Substitutions in a nanobody directed at a GIY-YIG nuclease family protein

The target is a GIY-YIG nuclease family protein from Bacillota.

Target sequence: MKFYRYLYVGDTVRNPGRVKWKLKHHAGVQVYVITLAPSPDQLEIFHSAYLKQKFYRYHPPIVVGIAASHNEAVEIVIKMTQECLKTLGNCDLKEFLKRKANKR

Starting nanobody, numbered sequentially along the chain: EVQLVESGGGLVQAGGSLRLSCAASGFGFRIIYSGWYRQAPGKQRVVVASIFGNGYIYYPDSVKGRFTISRDNAKNTVYLQMNSLKPEDTAVYYCAKSVATDTIASLHWGQGTQVTVSS

In silico complex, binder last:
Amino acid sequence: MKFYRYLYVGDTVRNPGRVKWKLKHHAGVQVYVITLAPSPDQLEIFHSAYLKQKFYRYHPPIVVGIAASHNEAVEIVIKMTQECLKTLGNCDLKEFLKRKANKR
Amino acid sequence: EVQLVESGGGLVQAGGSLRLSCAASGFGFRIIYSGWYRQAPGKQRVVVASIFGNGYIYYPDSVKGRFTISRDNAKNTVYLQMNSLKPEDTAVYYCAKSVATDTIASLHWGQGTQVTVSS
């Protein structure tokens, strides 16, 4: 799995570096992940336990955010949308994230 | 599946007003963002008003003070009150809503409603 260059981390996530390490090494951490969905207009929010599913072995996700709860993951998407509106004047979250990653 | 139904567009003279509505149908989701966008011929779609699940509201400078977004959460409906309309406001207006379920956050668009402001 891959992590977005400017990963969004929920304020209640303790030890985000350790959480990233545990996710990358499948070490059994319980968090919610926000990932890029296949469609241009969607992100996915799911519990890290779903990463054990066979689909994600063949289609490893790009993680753009981590949160301690589903509500916190939703708050991250709201924050991301606010930043997108300020930066691009629209709600194209995938384009926003793409442009942000290409900045030096 | 979430479906968005827009209404309230039409032809209006400059200086006039219109009120757009956008209702979300379906169940099993929470609305985390609603917004209004417009697209004039040959131009890209741009935001004109946004309201977030936490109540934060955003307007670009081009419409600030003339446009007001509001919502009725019981009806899953968002409104755009457009006052002091100018010919430059002529566009197709689109409703957008971000919704969340237990497993997905997704953005949905309405079909658009034409607003024409004559001089």

Every structure and effect on binding described here is predicted by computation, not measured.

(1) Valine in place of the nanobody's Ala100, in CDR3, is strongly favored by the calculation over the starting design. Alanine only grazes the target's helical Val74, whereas valine packs against it, probably burying more nonpolar surface. This variant becomes the reference, the running best on which variants are built and against which they are judged.

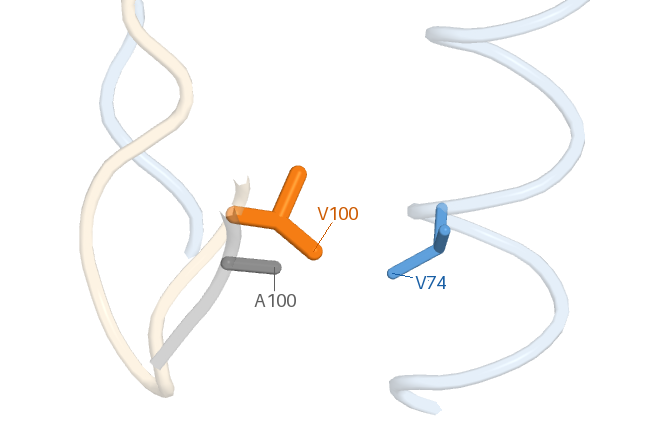
Valine in place of Ala100 beside target Val74, with the old side chain gray, the new one orange and the target blue. Each close-up shows one of several predicted models, with close polar atoms joined by dashes; the text counts only contacts that most of the models share.

(2) Threonine in place of Asp102 and tryptophan in place of Thr103, both in CDR3, are together computed to be about neutral. Both positions keep their backbone hydrogen bonds, to target His70 and Ile45 respectively. Tryptophan adds packing against target Phe46 and Tyr50, but binder Thr101 loses its backbone bond to His70, which may offset the gain. The reference stands.

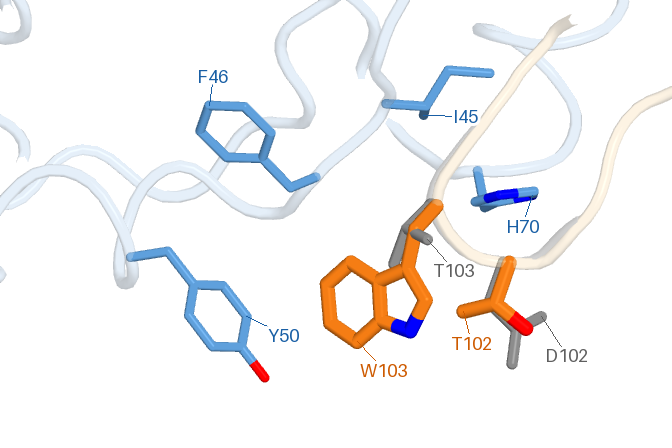
Threonine in place of Asp102 and tryptophan in place of Thr103, with target Ile45, Phe46, Tyr50 and His70.

(3) Threonines in place of Ile104 and Ser106, in CDR3, are computed to be favorable, and both are carried forward. The old residues each lie against target Gln42; Thr104 only skims the target, while Thr106 rests on its Asp41. Binder Ala105 loses its packing with target Val77, and binder Leu107 its backbone bond to Asp41. These contacts do not explain the improvement, and neither substitution can be credited alone.

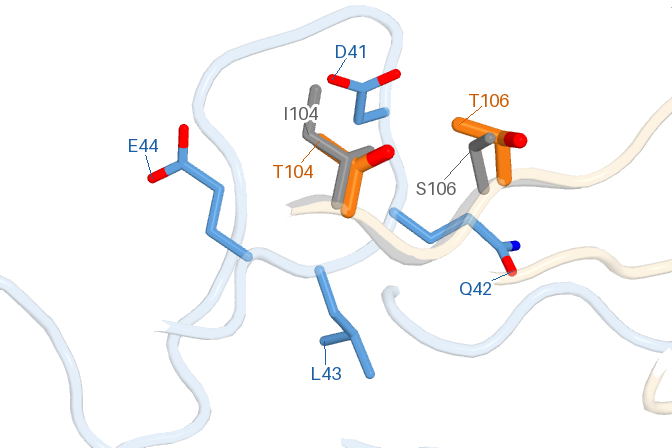
Threonines in place of Ile104 and Ser106, with target Asp41, Gln42, Leu43 and Glu44.

(4) Glutamate in place of Tyr56, in CDR2, is neither favored nor disfavored by the calculation. Tyrosine brushes target Gln82, whereas glutamate hydrogen-bonds to it, and the binder's Ala105 and Leu107 recover the contacts lost in variant 3. The cost of drawing a carboxylate away from water may cancel these gains. Tyr56 is retained.

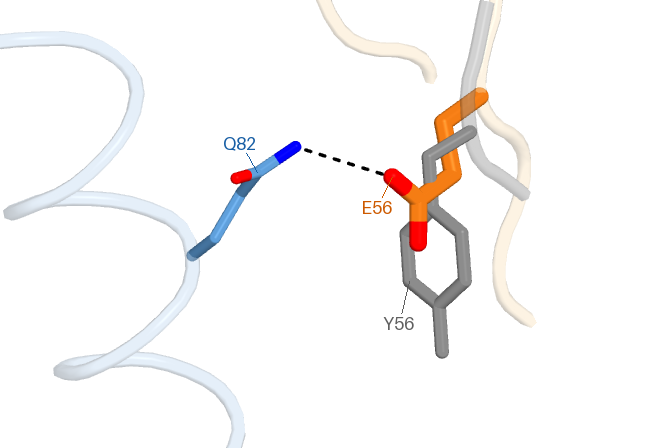
Glutamate in place of Tyr56, with target Gln82.

(5) Arginine in place of Phe52, in CDR2, with leucine in place of Asp102 is strongly disfavored. In the reference, Phe52 covers Thr81, Gln82 and Leu85 on the target helix, and the Asp102 backbone bonds to target His70. The variant cannot be placed reliably on the target and is set aside. Exchanging a well-packed ring for a charged chain is a plausible cause, though it is not tested alone.

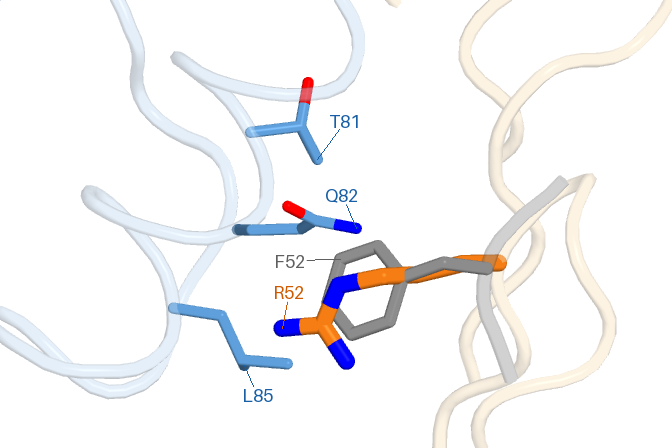
Arginine in place of Phe52, with target Thr81, Gln82 and Leu85.

(6) Tyrosine in place of Ile32, in CDR1, and valine in place of Ser98, in CDR3, are computed to be highly unfavorable. In the reference, Ile32 sits against target Val77 and Ile78, while Ser98 scarcely reaches target Cys91. The variant yields no dependable model of the complex and is not kept. Tyrosine may be too large for the aliphatic patch, but valine could also contribute.

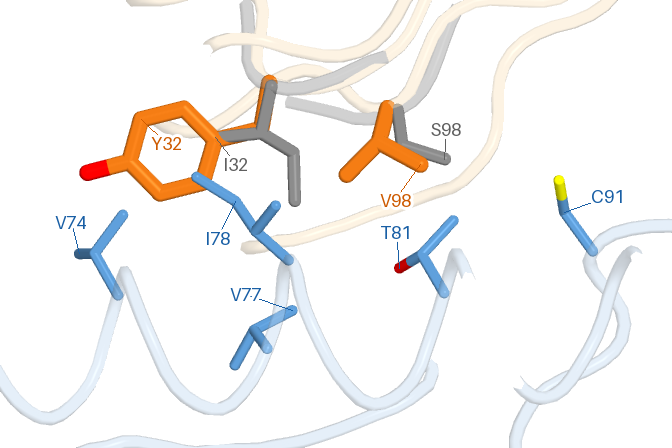
Tyrosine in place of Ile32 and valine in place of Ser98, laid onto the earlier design's pose, with target Val74, Val77, Ile78, Thr81 and Cys91.

(7) Tyrosine in place of Arg30, in CDR1, combined with isoleucine in place of Asp102 is heavily disfavored by the calculation. Arginine packs against target Val74, which tyrosine hardly contacts, while position 102 keeps its backbone bond to target His70. Contacts gained by binder residues 105 to 107 do not compensate. The loss at position 30 may be responsible, although the pair cannot establish this. The reference is unchanged.

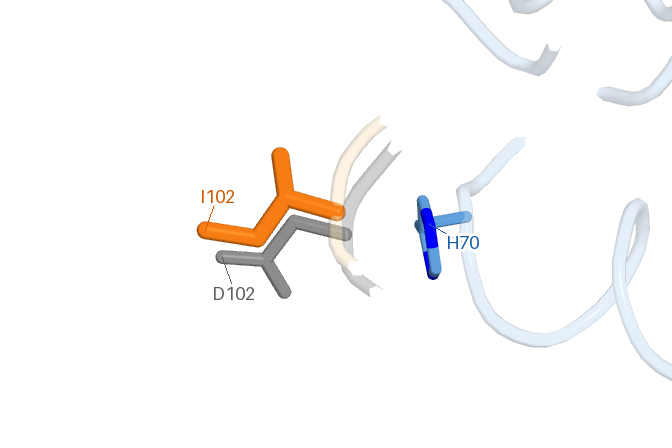
Isoleucine in place of Asp102, with target His70.

(8) Leucine in place of Tyr56 is computed to be unfavorable and is not adopted. Both side chains make only marginal contact with target Gln82, and the binder gains contacts through Val47, Ala105 and Thr106, so the interface offers no clear explanation. Since glutamate is tolerated here, the position may prefer a polar group.

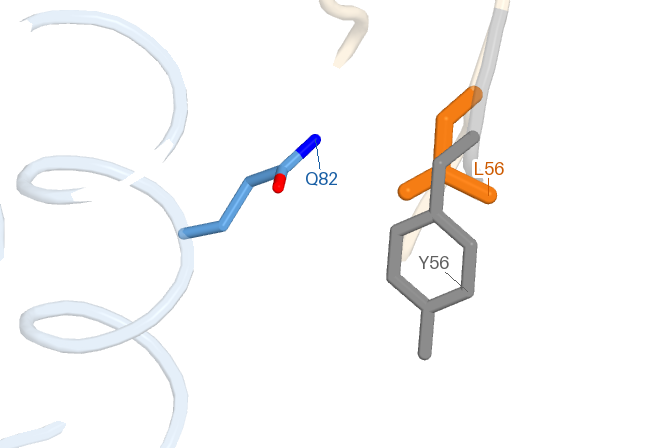
Leucine in place of Tyr56, with target Gln82.

(9) Isoleucine in place of Ser98 is favored by the calculation and enters the reference. Where serine only brushes target Cys91, isoleucine packs against target Thr81 and Leu93, apparently filling a space that suits a larger nonpolar group. Binder Tyr37 and Ala105 also gain packing with target Cys91 and Val77 respectively, and binder Thr106 forms a hydrogen bond to target Gln42.

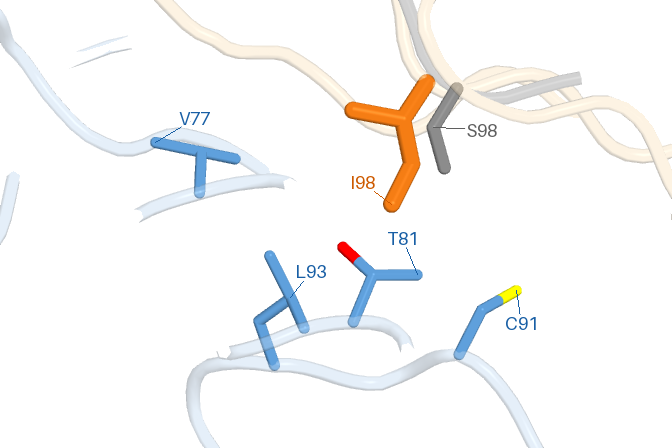
Isoleucine in place of Ser98, with target Val77, Thr81, Cys91 and Leu93.

(10) With glutamate in place of Thr103, the computed effect is unfavorable, so threonine stays. The backbone pairing with Ile45, on a target strand, persists, leaving the decline unexplained by contacts. Threonine generally suits an extended backbone better than glutamate does, as does the tryptophan of variant 2, which may matter here.

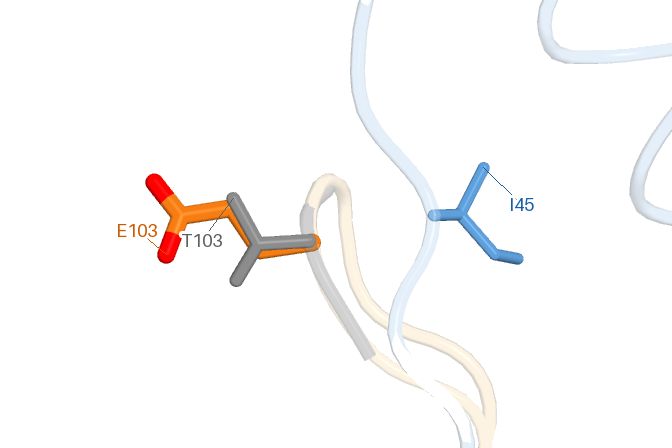
Glutamate in place of Thr103, with target Ile45.

(11) Leucine in place of Ser50, in CDR2, and serine in place of Thr106 are strongly disfavored as a pair. Leucine turns a slight contact with target Leu85 into packing, and Ser106 keeps the hydrogen bond to target Gln42 while also lying against it. However, framework Val47 and Tyr37 lose their packing with target Leu85 and Cys91 respectively. Leucine may crowd these neighbors, but its effect is not isolated. Neither substitution is kept.

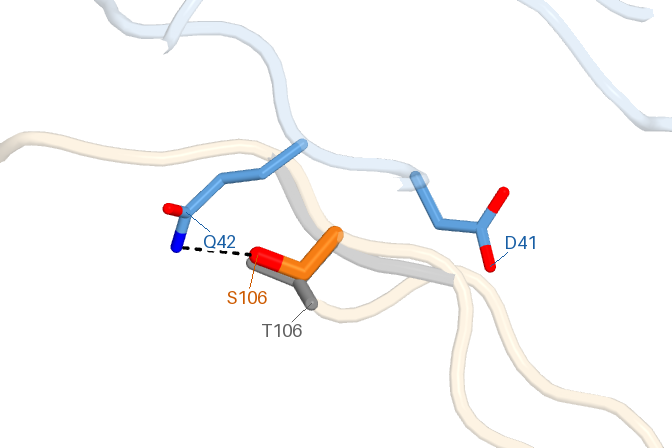
Serine in place of Thr106, with target Asp41 and Gln42.

(12) Tyrosine in place of Val100 is computed to be highly unfavorable. In the current reference, valine lightly touches target Ile45, His70 and Val74. Tyrosine packs against the first two and hydrogen-bonds to His70, but binder Thr101 and Asp102 lose their backbone bonds to that histidine, and binder Thr104 loses the packing it now has with target Gln42. The ring seems to win its contacts by displacing the loop, and valine is retained.

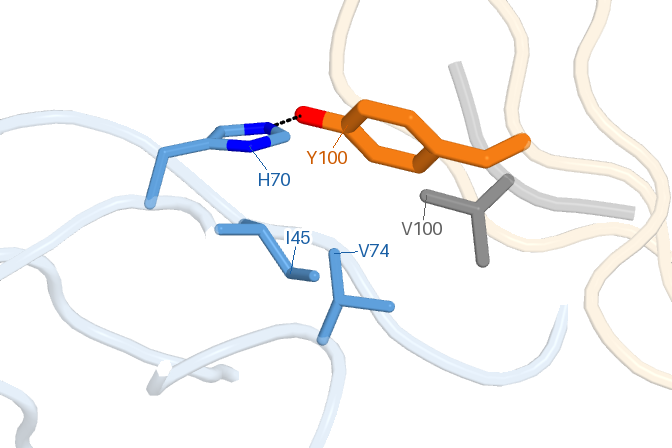
Tyrosine in place of Val100, with target Ile45, His70 and Val74.

(13) Valine in place of Asp102 leaves the computed outcome essentially unchanged, and the reference stands. The bond to target His70 comes from the backbone and survives, so the carboxylate appears dispensable. This suggests, without proving, that the losses in variants 5 and 7 arise mainly at binder positions 52 and 30.

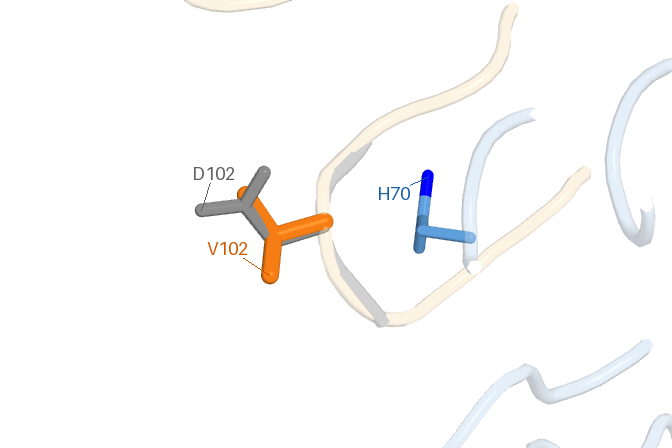
Valine in place of Asp102, with target His70.

(14) Leucine in place of Ile98 with serine in place of Thr103 is heavily disfavored by the calculation. Leu98 still packs against target Thr81 and Leu93, and Ser103 still pairs with target Ile45. Elsewhere the binder loses packing at Tyr37, Thr104 and Ala105, while gaining packing at Val47 and Thr106 and a backbone bond at Ala105. Both substitutions remove beta-branching, so either may alter the shape of CDR3; neither is carried forward.

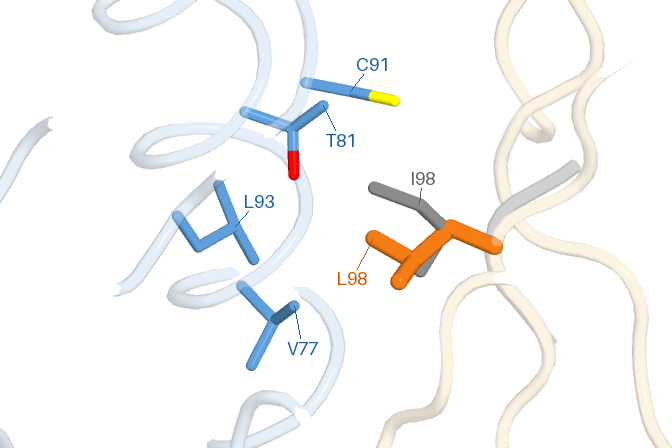
Leucine in place of Ile98, with target Val77, Thr81, Cys91 and Leu93.

(15) For glycine in place of Thr104 and methionine in place of Leu107, both in CDR3, the computed effect is highly unfavorable. Methionine preserves leucine's backbone bond to target Asp41 and its packing with target Cys91, whereas glycine gives up the packing with target Gln42. Both backbone bonds to target His70 disappear, as does binder Tyr37's packing with Cys91. Glycine may loosen the loop, though methionine's share is unknown. The reference stands.

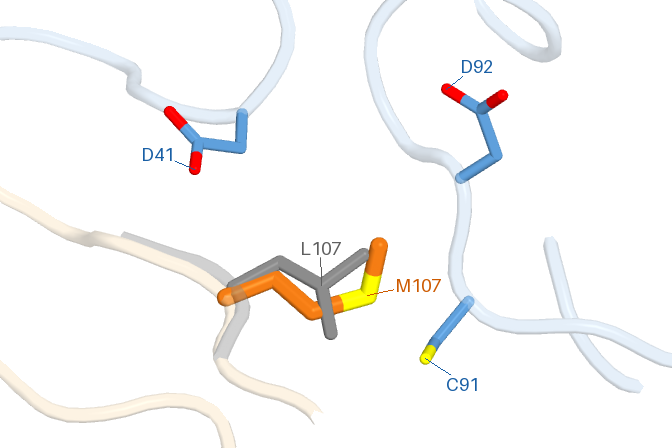
Methionine in place of Leu107, with target Asp41, Cys91 and Asp92.

(16) Lysine in place of Tyr33, in CDR1, is strongly disfavored and is not kept. Tyrosine spans target Thr81 and Cys91, while lysine holds only Cys91. Binder Ile98 also loses its packing with target Leu93, and gains at binder Ile32, Val47 and Leu107 do not compensate. A flexible, charged chain probably covers this surface less well than a ring.

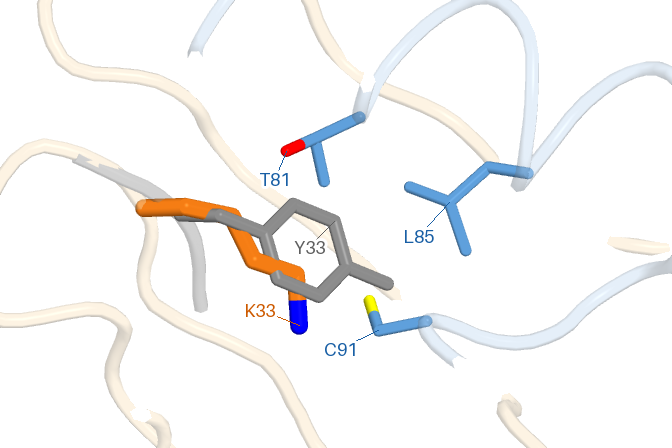
Lysine in place of Tyr33, with target Thr81, Leu85 and Cys91.

The best design overall is variant 9, which differs from the start by Ile98, Val100, Thr104 and Thr106. The calculation strongly favors it over the start and models its interface with confidence.

Final sequence: EVQLVESGGGLVQAGGSLRLSCAASGFGFRIIYSGWYRQAPGKQRVVVASIFGNGYIYYPDSVKGRFTISRDNAKNTVYLQMNSLKPEDTAVYYCAKIVVTDTTATLHWGQGTQVTVSS

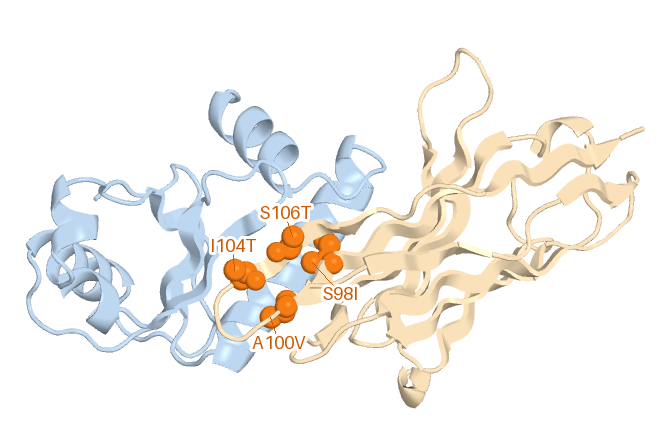
The whole final complex, with the target pale blue, the binder pale orange and side chains that differ from the start as orange spheres.

The predictions favor a binder that covers the target's helical surface from Val74 to Leu85, and the nearby Cys91 and Leu93, with fitted nonpolar and aromatic side chains. Single substitutions support tyrosine at binder position 33, isoleucine at 98 and valine at 100, where alanine seems too small and tyrosine too large. Paired substitutions suggest, less firmly, keeping Ile32, Phe52, a small residue at 50, and Arg30, which hydrogen-bonds to target Asn71 in the final model. Binder Tyr37, Val47, Tyr58 and Trp109 complete the packing but are not varied.

The predictions also favor a CDR3 whose backbone bonds to target His70 through positions 101 and 102, and to target Ile45, Leu43 and Asp41 through 103, 105 and 107. Threonines at 103, 104 and 106 suit this arrangement. Position 102 tolerates aspartate or valine, and 56 tyrosine or glutamate. The calculations argue against putting charges in place of packed rings, adding bulk that displaces existing contacts and, more tentatively, removing beta-branched residues from CDR3.